# Reading a nanobody interface, side chain by side chain

An arginine stands on a beta strand of the target, a FkbM methyltransferase domain-containing protein from Cyanophyceae, offering both a charged tip and a long stem to pack against. Around it, strands, helices and loops form the site for a 123-residue nanobody. The structures here, and the direction of every change in binding, come from computation and have not been checked by experiment.

Target sequence: MSIKSRLKNLIHELSLQTYKKVSPDSFPAGWDVASDIERICHHQQPRIIFDVGANIGQTGSYFHQKFPQADILCFEPIKETFAQLSQKFADNQRIRCFPIAFGEQPSEKTIILNSNSQQNSLTEALNRPIDENQGQSTDKTEAITIDSLDNFCQAQGIDRIDLLKMDTEGYELQVLAGATNFLEERKIAMILSEVGFRPSDFRHTFFTKIYDQLYQKGFRFNGLYDLSYWSPYPYEGLIYCNALFVNANLIKNRFY

Starting nanobody: EVQLVESGGGVVQPGGSLRLSCAASGFTFSSANFYWYRQAAGIERELIASIGNLDITFYVDSVKGRFTISRDNSENTMYLQMNSLRAEDTGLYYCTAKPLRLLEPPDDKSVYWGQGTLVTVSS

A model of the two together, with the target as the first chain:
């Protein structure tokens, strides 16, 4: 790579980061999810955010920085990860952390913990394709608590969600199945879901399945964010990203 | 009004034990995350233990195995059992609570602090 090419890339990166910091309203649609959400909300901000699959709180931190007046509820079922999440936000006035997953109905499930925390998904644990010939997994198990979004919100007295973030690494359809009443009663204004583009990818829920369920519930697809391509060969297409869905009637009623 | 009242601090010899209590009111006790912080002389306040919803606990390495956090929902009280106390455990101990119900606390805060209880470990 030439010195001229390296300098051009550096200038481009610095210009892009400066541009993103200066004016959310100057971003084209689809470039920055927080800017798009603010624009959708009539230059206001969401007030109640659910971060489902919160992990160690990186998404919660991002939304808190962008929407400092929002109440953010973070959900992480794995005990060690939850302890880090809870510690991170122990002194935060807006973020509450819960050691549960969402699924179709209240239950308890045993999952297999991988030494790589990014591979600890409910779908992967449920599919348990253990190959004894490879023999390298640390096969610790853990019981996790699953609730439904409907049951949780009823128990908490919560009657609205402005933004539901789902990143449960393949359990997104089960989260939606547990939110049937909240979806049908139009209590969720926006959904940002991690989605995949390969039907055999058990780590990412296939985009068209999420699209079809949300379309039937009055949501419309609004944009893709955080695009992940197969690195050596981007012509192989997207692996996964975050997809934004919006209930237009509910947005109009809440923010207009 | 949310209130957190610590008690059980005092003077103890090295190797001794103390049990701290944090009595809470003004929110649904069973639906909260609770934390113990300590502040030693010349050191910033540090989180040392927590007990979350579903009784999930966390301990920093310096207290793990010696301290046990617990709670009694019927008494609205959180506890810190401190065993095998060392001189380095001397400090002011604070309990904190994060109520998990959004509309319950009257001032729209999610973090509440007690006033602290002093623990002194000396011969």
């Amino acid at each position: 790579m030439s010195i001229k090419s390296r300098l051009k890339n550096l200038i481009h990166e610095l210009s892009l980061q400066t541009y993103k910091k200066v004016s959310p309203d100057s971003f084209p649609a689809g470039w920055d999810v927080a800017s798009d959400i603010e624009r959708i909300c009539h230059h206001q901000q969401p007030r109640i955010i659910f971060d489902v699959g919160a992990n160690i709180g990186q998404t919660g931190s991002y939304f808190h920085q962008k929407f400092p007046q929002a109440d953010i509820l973070c959900f992480e079922p794995i005990k060690e990860t939850f302890a880090q999440l809870s510690q991170k936000f122990a002194d935060n006035q807006r973020i509450r952390c819960f050691p549960i997953a969402f699924g179709e109905q209240p239950s308890e499930k045993t999952i297999i913990l991988n030494s790589n925390s990014q591979q600890n998904s409910l779908t992967e644990a449920l599919n348990r394709p253990i190959d004894e010939n490879q023999g390298q997994s640390t096969d610790k198990t853990e019981a996790i608590t699953i609730d439904s979004l409907d049951n949780f919100c009823q128990a908490q007295g919560i009657d609205r969600i402005d933004l539901l973030k789902m990143d449960t690494e393949g359990y997104e359809l089960q989260v939606l199945a547990g939110a049937t009443n909240f979806l049908e009663e139009r209590k969720i204004a926006m959904i940002l879901s991690e989605v995949g583009f390969r039907p055999s990818d058990f780590r990412h829920t296939f985009f068209t399945k999420i699209y079809d369920q949300l379309y039937q519930k009055g949501f419309r697809f609004n944009g893709l964010y955080d695009l992940s391509y197969w690195s050596p060969y981007p012509y192989e297409g997207l692996i996964y990203c975050n997809a934004l869905f919006v209930n237009a009637n509910l947005i109009k009623n809440r923010f207009y | 009004e949310v209130q957190l009242v610590e008690s059980g601090g005092g003077v103890v010899q090295p190797g001794g034990s103390l049990r701290l209590s944090c009595a809470a009111s003004g929110f649904t006790f069973s639906s909260a995350n609770f934390y113990w912080y300590r502040q030693a002389a010349g050191i910033e306040r540090e989180l040392i233990a927590s007990i979350g919803n579903l009784d999930i606990t966390f301990y920093v390495d310096s207290v793990k195995g010696r301290f046990t956090i617990s709670r009694d929902n019927s008494e609205n009280t959180m506890y810190l059992q401190m065993n095998s106390l060392r001189a380095e455990d001397t400090g002011l101990y604070y309990c904190t609570a994060k109520p998990l119900r959004l509309l319950e606390p009257p001032d729209d805060k999610s973090v509440y602090w007690g006033q602290g209880t002093l623990v002194t470990v000396s011969s």

Residues are numbered sequentially along each chain, with no antibody numbering scheme. Each round alters the baseline, meaning the best design so far, and is compared with it.

## Round 1: Y35I

Tyr35 in the binder's CDR1 hydrogen-bonds to target Ser86 and rests against Ala90. If Y35I is made, would you expect a stronger or weaker binder?

Far weaker, by prediction, and the baseline stays. The variant has no reliable bound arrangement. Isoleucine lacks tyrosine's reach and hydroxyl, so it probably cannot keep the link to the target helix.

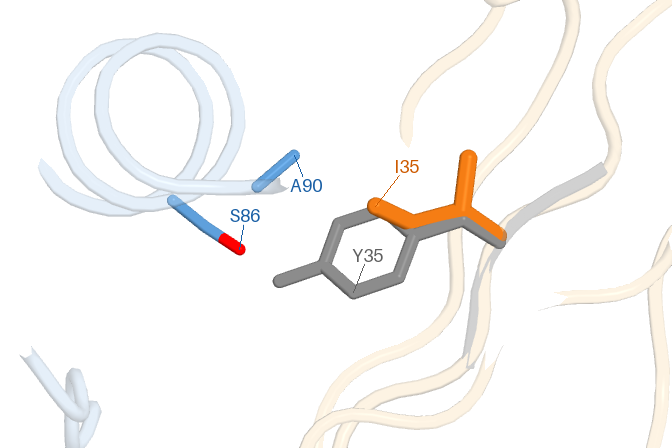
Y35I is overlaid on the baseline pose, with the old side chain gray, the new one orange, and target Ser86 and Ala90 blue. Throughout, dashed lines are the polar contacts of just the one model drawn; only those that persist from model to model count as bonds in the text.

## Round 2: L102D

Leu102 in CDR3 nestles among target Ile48, Asp71, Leu73, Arg96 and Ile158. Can you tell whether L102D makes this a weaker binder?

Yes, a much weaker one is predicted, so leucine stays. The new contacts are uncertain, but aspartate would bring a negative charge into a largely hydrophobic patch, where target Asp71 might also repel it.

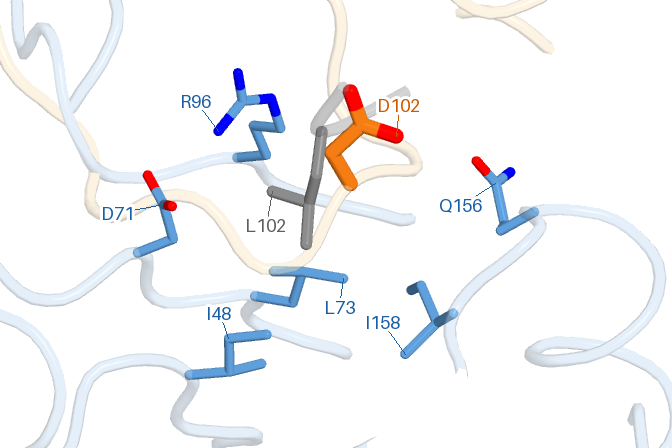
L102D is overlaid on the baseline pose among target Ile48, Asp71, Leu73, Arg96 and Ile158.

## Round 3: V111L

Val111 in CDR3 lies against target Asp91 and Gln93, and its backbone hydrogen-bonds to the latter. Might the V111L variant be expected to bind more poorly?

Yes, far poorer binding is expected, and the substitution is dropped. No dependable pose emerges. Leucine is longer and branches farther from the backbone, a shape that may fit badly against this target loop.

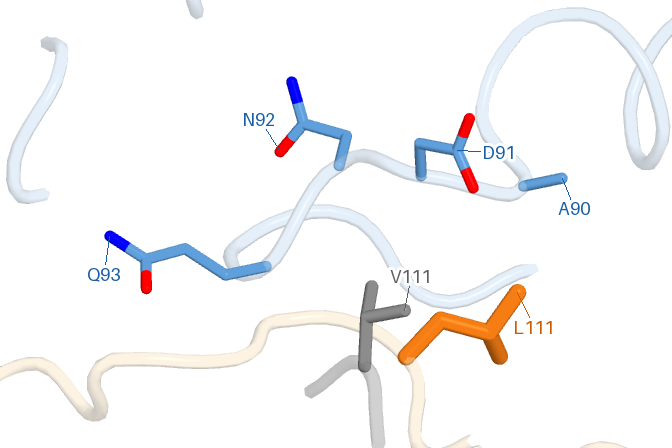
V111L is shown beside target Ala90, Asp91, Asn92 and Gln93.

## Round 4: L100F

Leu100 in CDR3 leans on target Arg96 and Phe98. With L100F, would you call the result stronger or weaker?

Much weaker in the prediction, leaving the baseline unchanged. The variant cannot be placed with confidence. A neighboring phenylalanine suggests ring stacking, but a rigid, bulkier side chain may simply lack room against the strand.

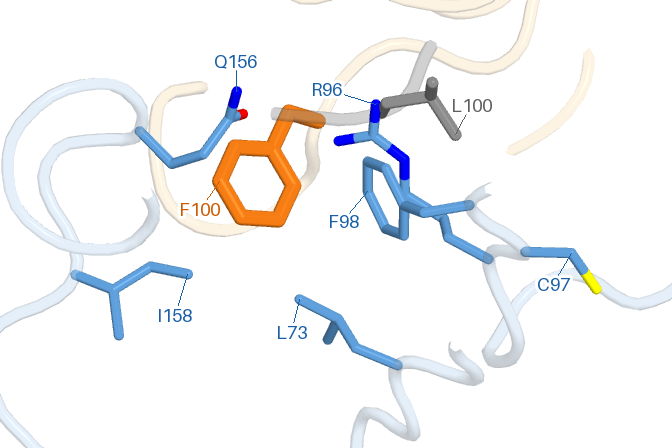
L100F appears with target Leu73, Arg96, Phe98 and Ile158.

## Round 5: L54E

Leu54 in CDR2 touches target Pro99 and Thr145. Would you say L54E weakens the binder?

Yes, predicted binding is weaker, and Leu54 is kept. There is no trustworthy structure to inspect, though charged glutamate is plausibly a poorer partner for the nonpolar proline ring.

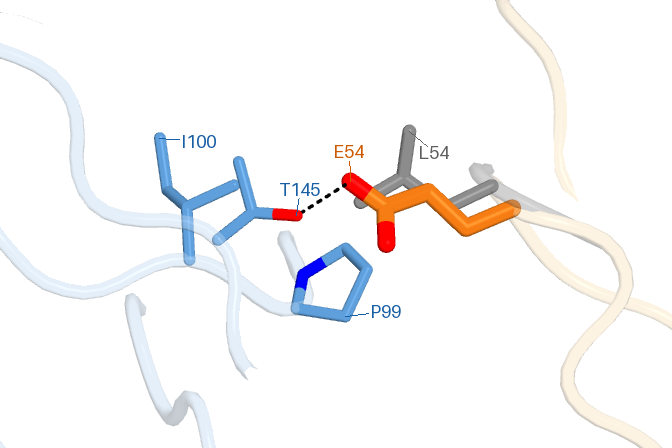
L54E is drawn near target Pro99, Ile100 and Thr145.

## Round 6: S110R

Ser110 in CDR3 hydrogen-bonds to the backbone of target Asn92 and Gln93. It also presses against Gln93 and bonds to it through its own backbone. Might S110R bind more poorly?

Yes, it should bind far more poorly, so serine remains. Its placement is unresolved. A long arginine probably cannot tuck in where the small hydroxyl does, and may push the two backbones apart.

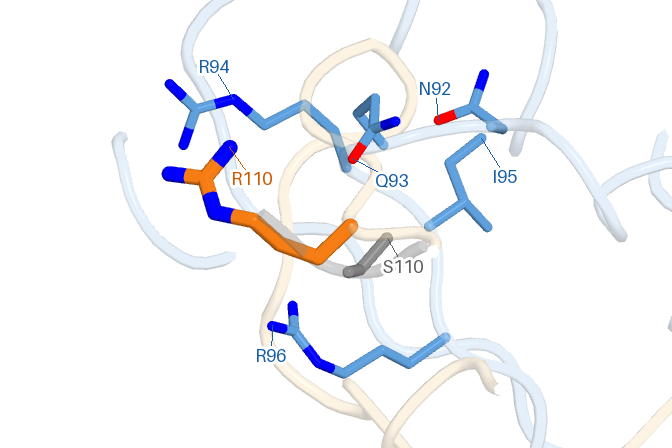
S110R is overlaid on the baseline pose beside target Asn92 through Arg96.

## Round 7: N53M, L102V and V111T

Asn53 in CDR2 touches target Pro99. In CDR3, Leu102 occupies the patch around target Leu73, and Val111 meets target Asp91 and Gln93. If N53M, L102V and V111T are made together, is the result stronger or weaker?

Stronger, as predicted by the computation, and all three enter the baseline. Met53 keeps the proline contact. Val102 retains only target Leu73 as a packing partner but adds a backbone hydrogen bond to Gln156. Thr111 trades packing for hydrogen bonds to the backbone of target Ala90 and Asn92, while keeping its bond to Gln93. This round alone cannot say which substitution helps.

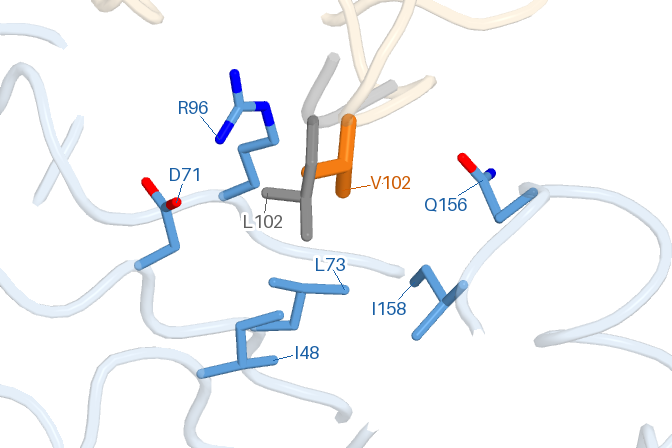
L102V is shown among target Ile48, Asp71, Leu73, Arg96, Gln156 and Ile158.

## Round 8: T111V

The binder's Thr111 now hydrogen-bonds to target Ala90, Asn92 and Gln93. Does T111V, which removes its hydroxyl, make a weaker binder?

Not weaker; it is predicted to be stronger, in fact, and becomes the baseline. Val111 again sits against target Asp91 and Gln93 and keeps the backbone hydrogen bond. Threonine's extra bonds may not repay the cost of taking its hydroxyl out of water. Together with round 3, this suggests a preference for a compact, nonpolar side chain.

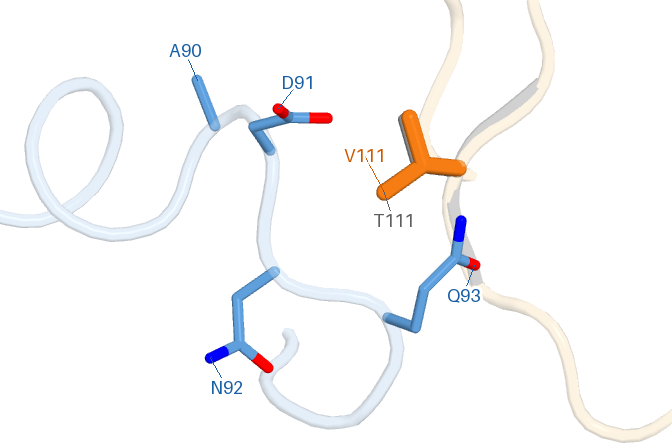
T111V appears beside target Ala90, Asp91, Asn92 and Gln93.

## Round 9: N33M

Asn33 in CDR1 hydrogen-bonds to the backbone of target Cys97. Would you expect N33M to bind more poorly?

Yes, far poorer binding is computed, and asparagine stays. No convincing complex is found. Methionine lacks the amide, so it likely leaves a backbone group on the target strand without a partner.

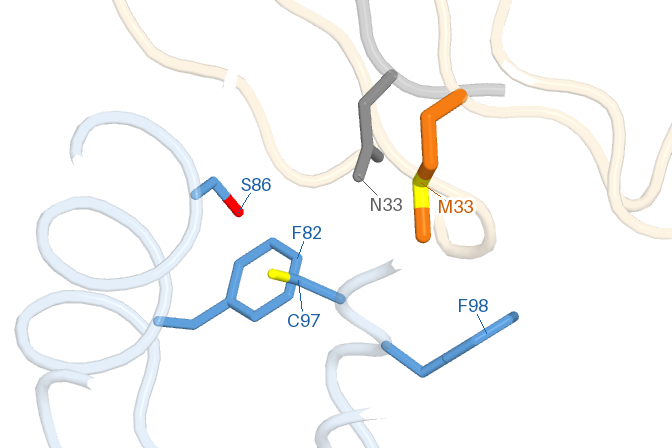
N33M is drawn with target Phe82, Ser86, Cys97 and Phe98.

## Round 10: K98Y

Lys98 in CDR3 hydrogen-bonds to the backbone of target Phe89, Asn92 and Ile95, and lies along Ala90. Would K98Y give a stronger or weaker binder?

A far weaker one, the prediction says, so the baseline holds. Tyrosine's contacts cannot be read reliably. Lysine's ammonium group can donate to several carbonyls at once, which a lone hydroxyl is unlikely to match.

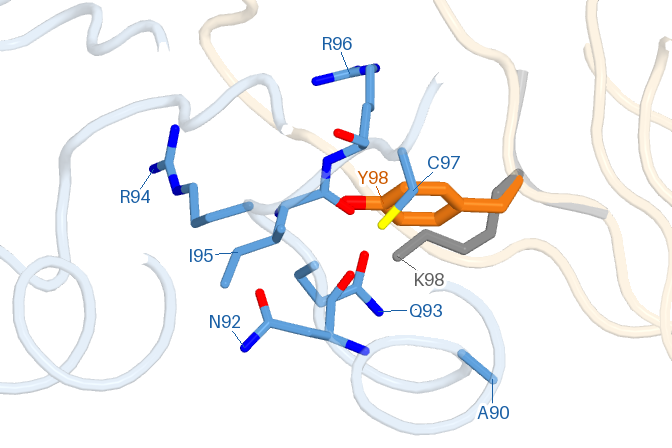
K98Y is overlaid on the baseline pose near target Ala90, Asn92 and Ile95.

## Round 11: K98W

The binder's Lys98 still reaches the backbone of target Phe89, Asn92 and Ile95. Do you think K98W makes the binder weaker?

Yes, much weaker binding is predicted, and lysine is retained. This variant also lacks a credible pose. Both aromatic results suggest that the target loop needs a slender side chain with a positive tip.

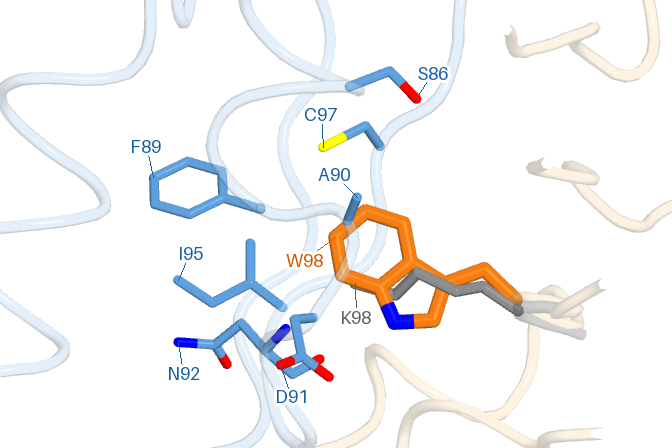
K98W is overlaid on the baseline pose near target Phe89, Ala90, Asn92 and Ile95.

## Round 12: L54E

In the current baseline, with Met53 next door, the binder's Leu54 touches only target Pro99. Might L54E bind more poorly in this setting?

Yes, poorer binding is expected, and leucine stays. Glu54 forms a hydrogen bond to target Thr145 but gives up the proline contact. In keeping with round 5, nonpolar packing seems worth more here than a polar link.

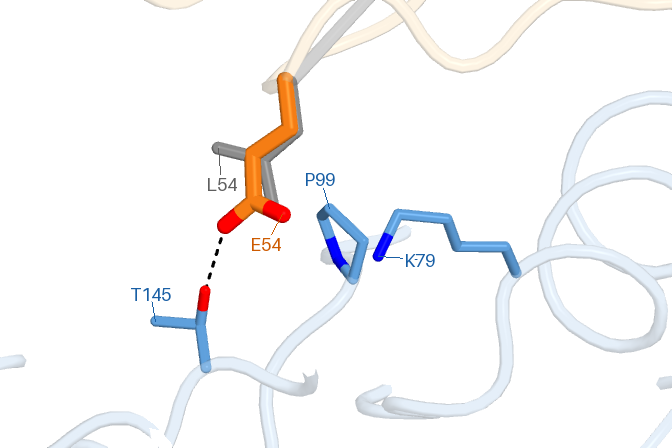
L54E is shown with target Lys79, Pro99 and Thr145.

## Round 13: S50P

Ser50 in CDR2 makes no consistent contact with the target. If S50P is made, would you call the binder stronger or weaker?

Far weaker, as modelled, so it is set aside. The binding mode is uncertain, and contacts do not explain the loss. Proline restricts the backbone and removes its amide hydrogen, which could distort the support for CDR2.

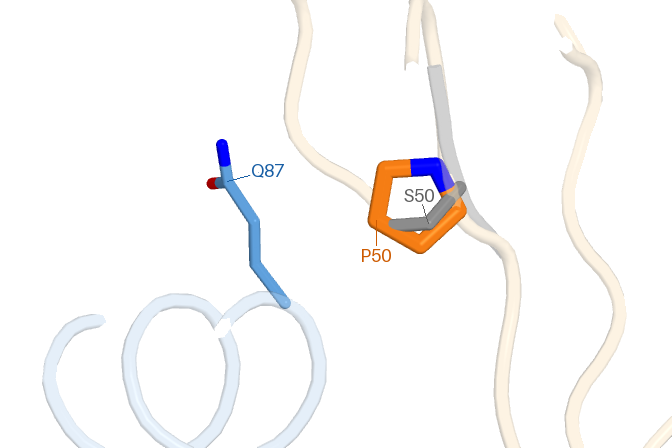
S50P is drawn with target Gln87.

## Round 14: V102L

The binder's Val102 now touches target Leu73 and Arg96, and its backbone hydrogen-bonds to Gln156. Can you say whether V102L weakens binding?

It does not; predicted binding is stronger, and this becomes the baseline. Leu102 meets target Asp71, Arg96 and Ile158. Its longer hydrocarbon probably fills the patch better than valine, without aspartate's charge.

The baseline now differs from the start only by N53M, which isolates that substitution as a predicted gain. Methionine may suit the ring of target Pro99 better than polar asparagine does.

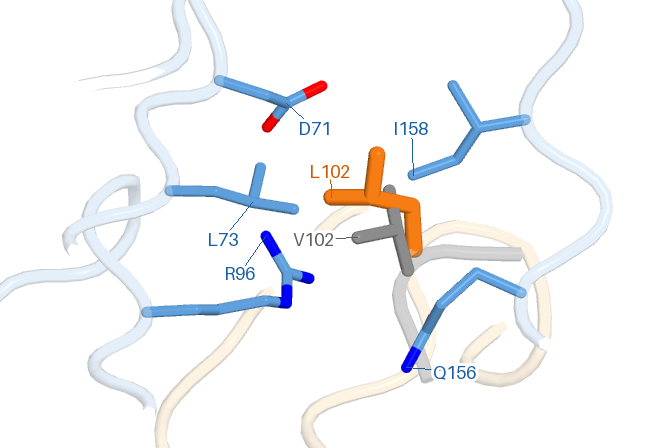
V102L appears among target Asp71, Leu73, Arg96, Gln156 and Ile158.

## Round 15: D108G

Asp108 in CDR3 forms a salt bridge with target Arg94 and lies close to the negative charge of target Asp71. Might D108G be expected to bind more poorly?

No; it should bind better, and it is carried forward. Gly108 only grazes target Asp71, Gln93, Arg94 and Arg96, and the binder's Ser110 stops packing against Gln93. Relief from charge repulsion may outweigh the lost salt bridge and packing, though glycine's flexibility could also contribute.

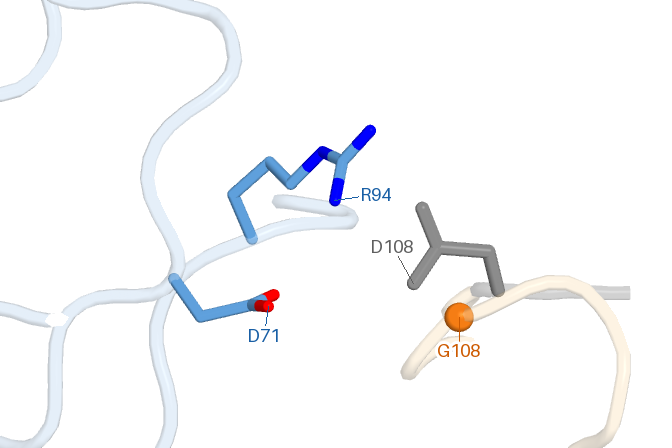
D108G is shown with target Asp71 and Arg94.

## What this target wants

The best design of the series carries N53M and D108G. It is predicted to bind far better than the start, with a confidently modelled interface.

Final sequence: EVQLVESGGGVVQPGGSLRLSCAASGFTFSSANFYWYRQAAGIERELIASIGMLDITFYVDSVKGRFTISRDNSENTMYLQMNSLRAEDTGLYYCTAKPLRLLEPPDGKSVYWGQGTLVTVSS

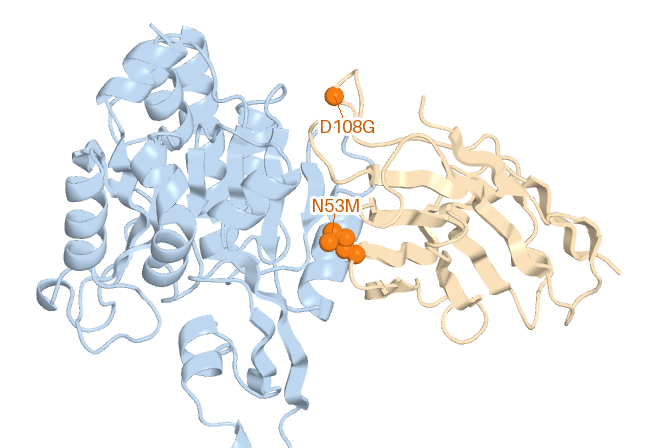
The whole final complex shows the target in pale blue and the binder in pale orange, with side chains that differ from the start as orange spheres.

The predictions favor precise polar partners for the target's backbone: an amide at binder position 33, lysine at 98 and a small serine at 110. They also favor Tyr35, which reaches the helix at target Ser86.

Around these, they favor nonpolar side chains of matched size. The binder's Met53 and Leu54 cover target Pro99, helped by Ile56, which is never varied. Its Leu100 lies on target Arg96 and Phe98, its Leu102 reaches the patch at target Ile158, and its compact Val111 fits the loop at target Gln93. At binder position 108, glycine is preferred to aspartate.

On the binder, the predictions argue against acidic residues at 54 and 102, extra bulk at 98, 100, 110 and 111, loss of the polar groups at 33 and 35, and proline at 50. They also counsel caution about trading nonpolar packing for a new hydrogen bond, an exchange that comes out behind at both 54 and 111.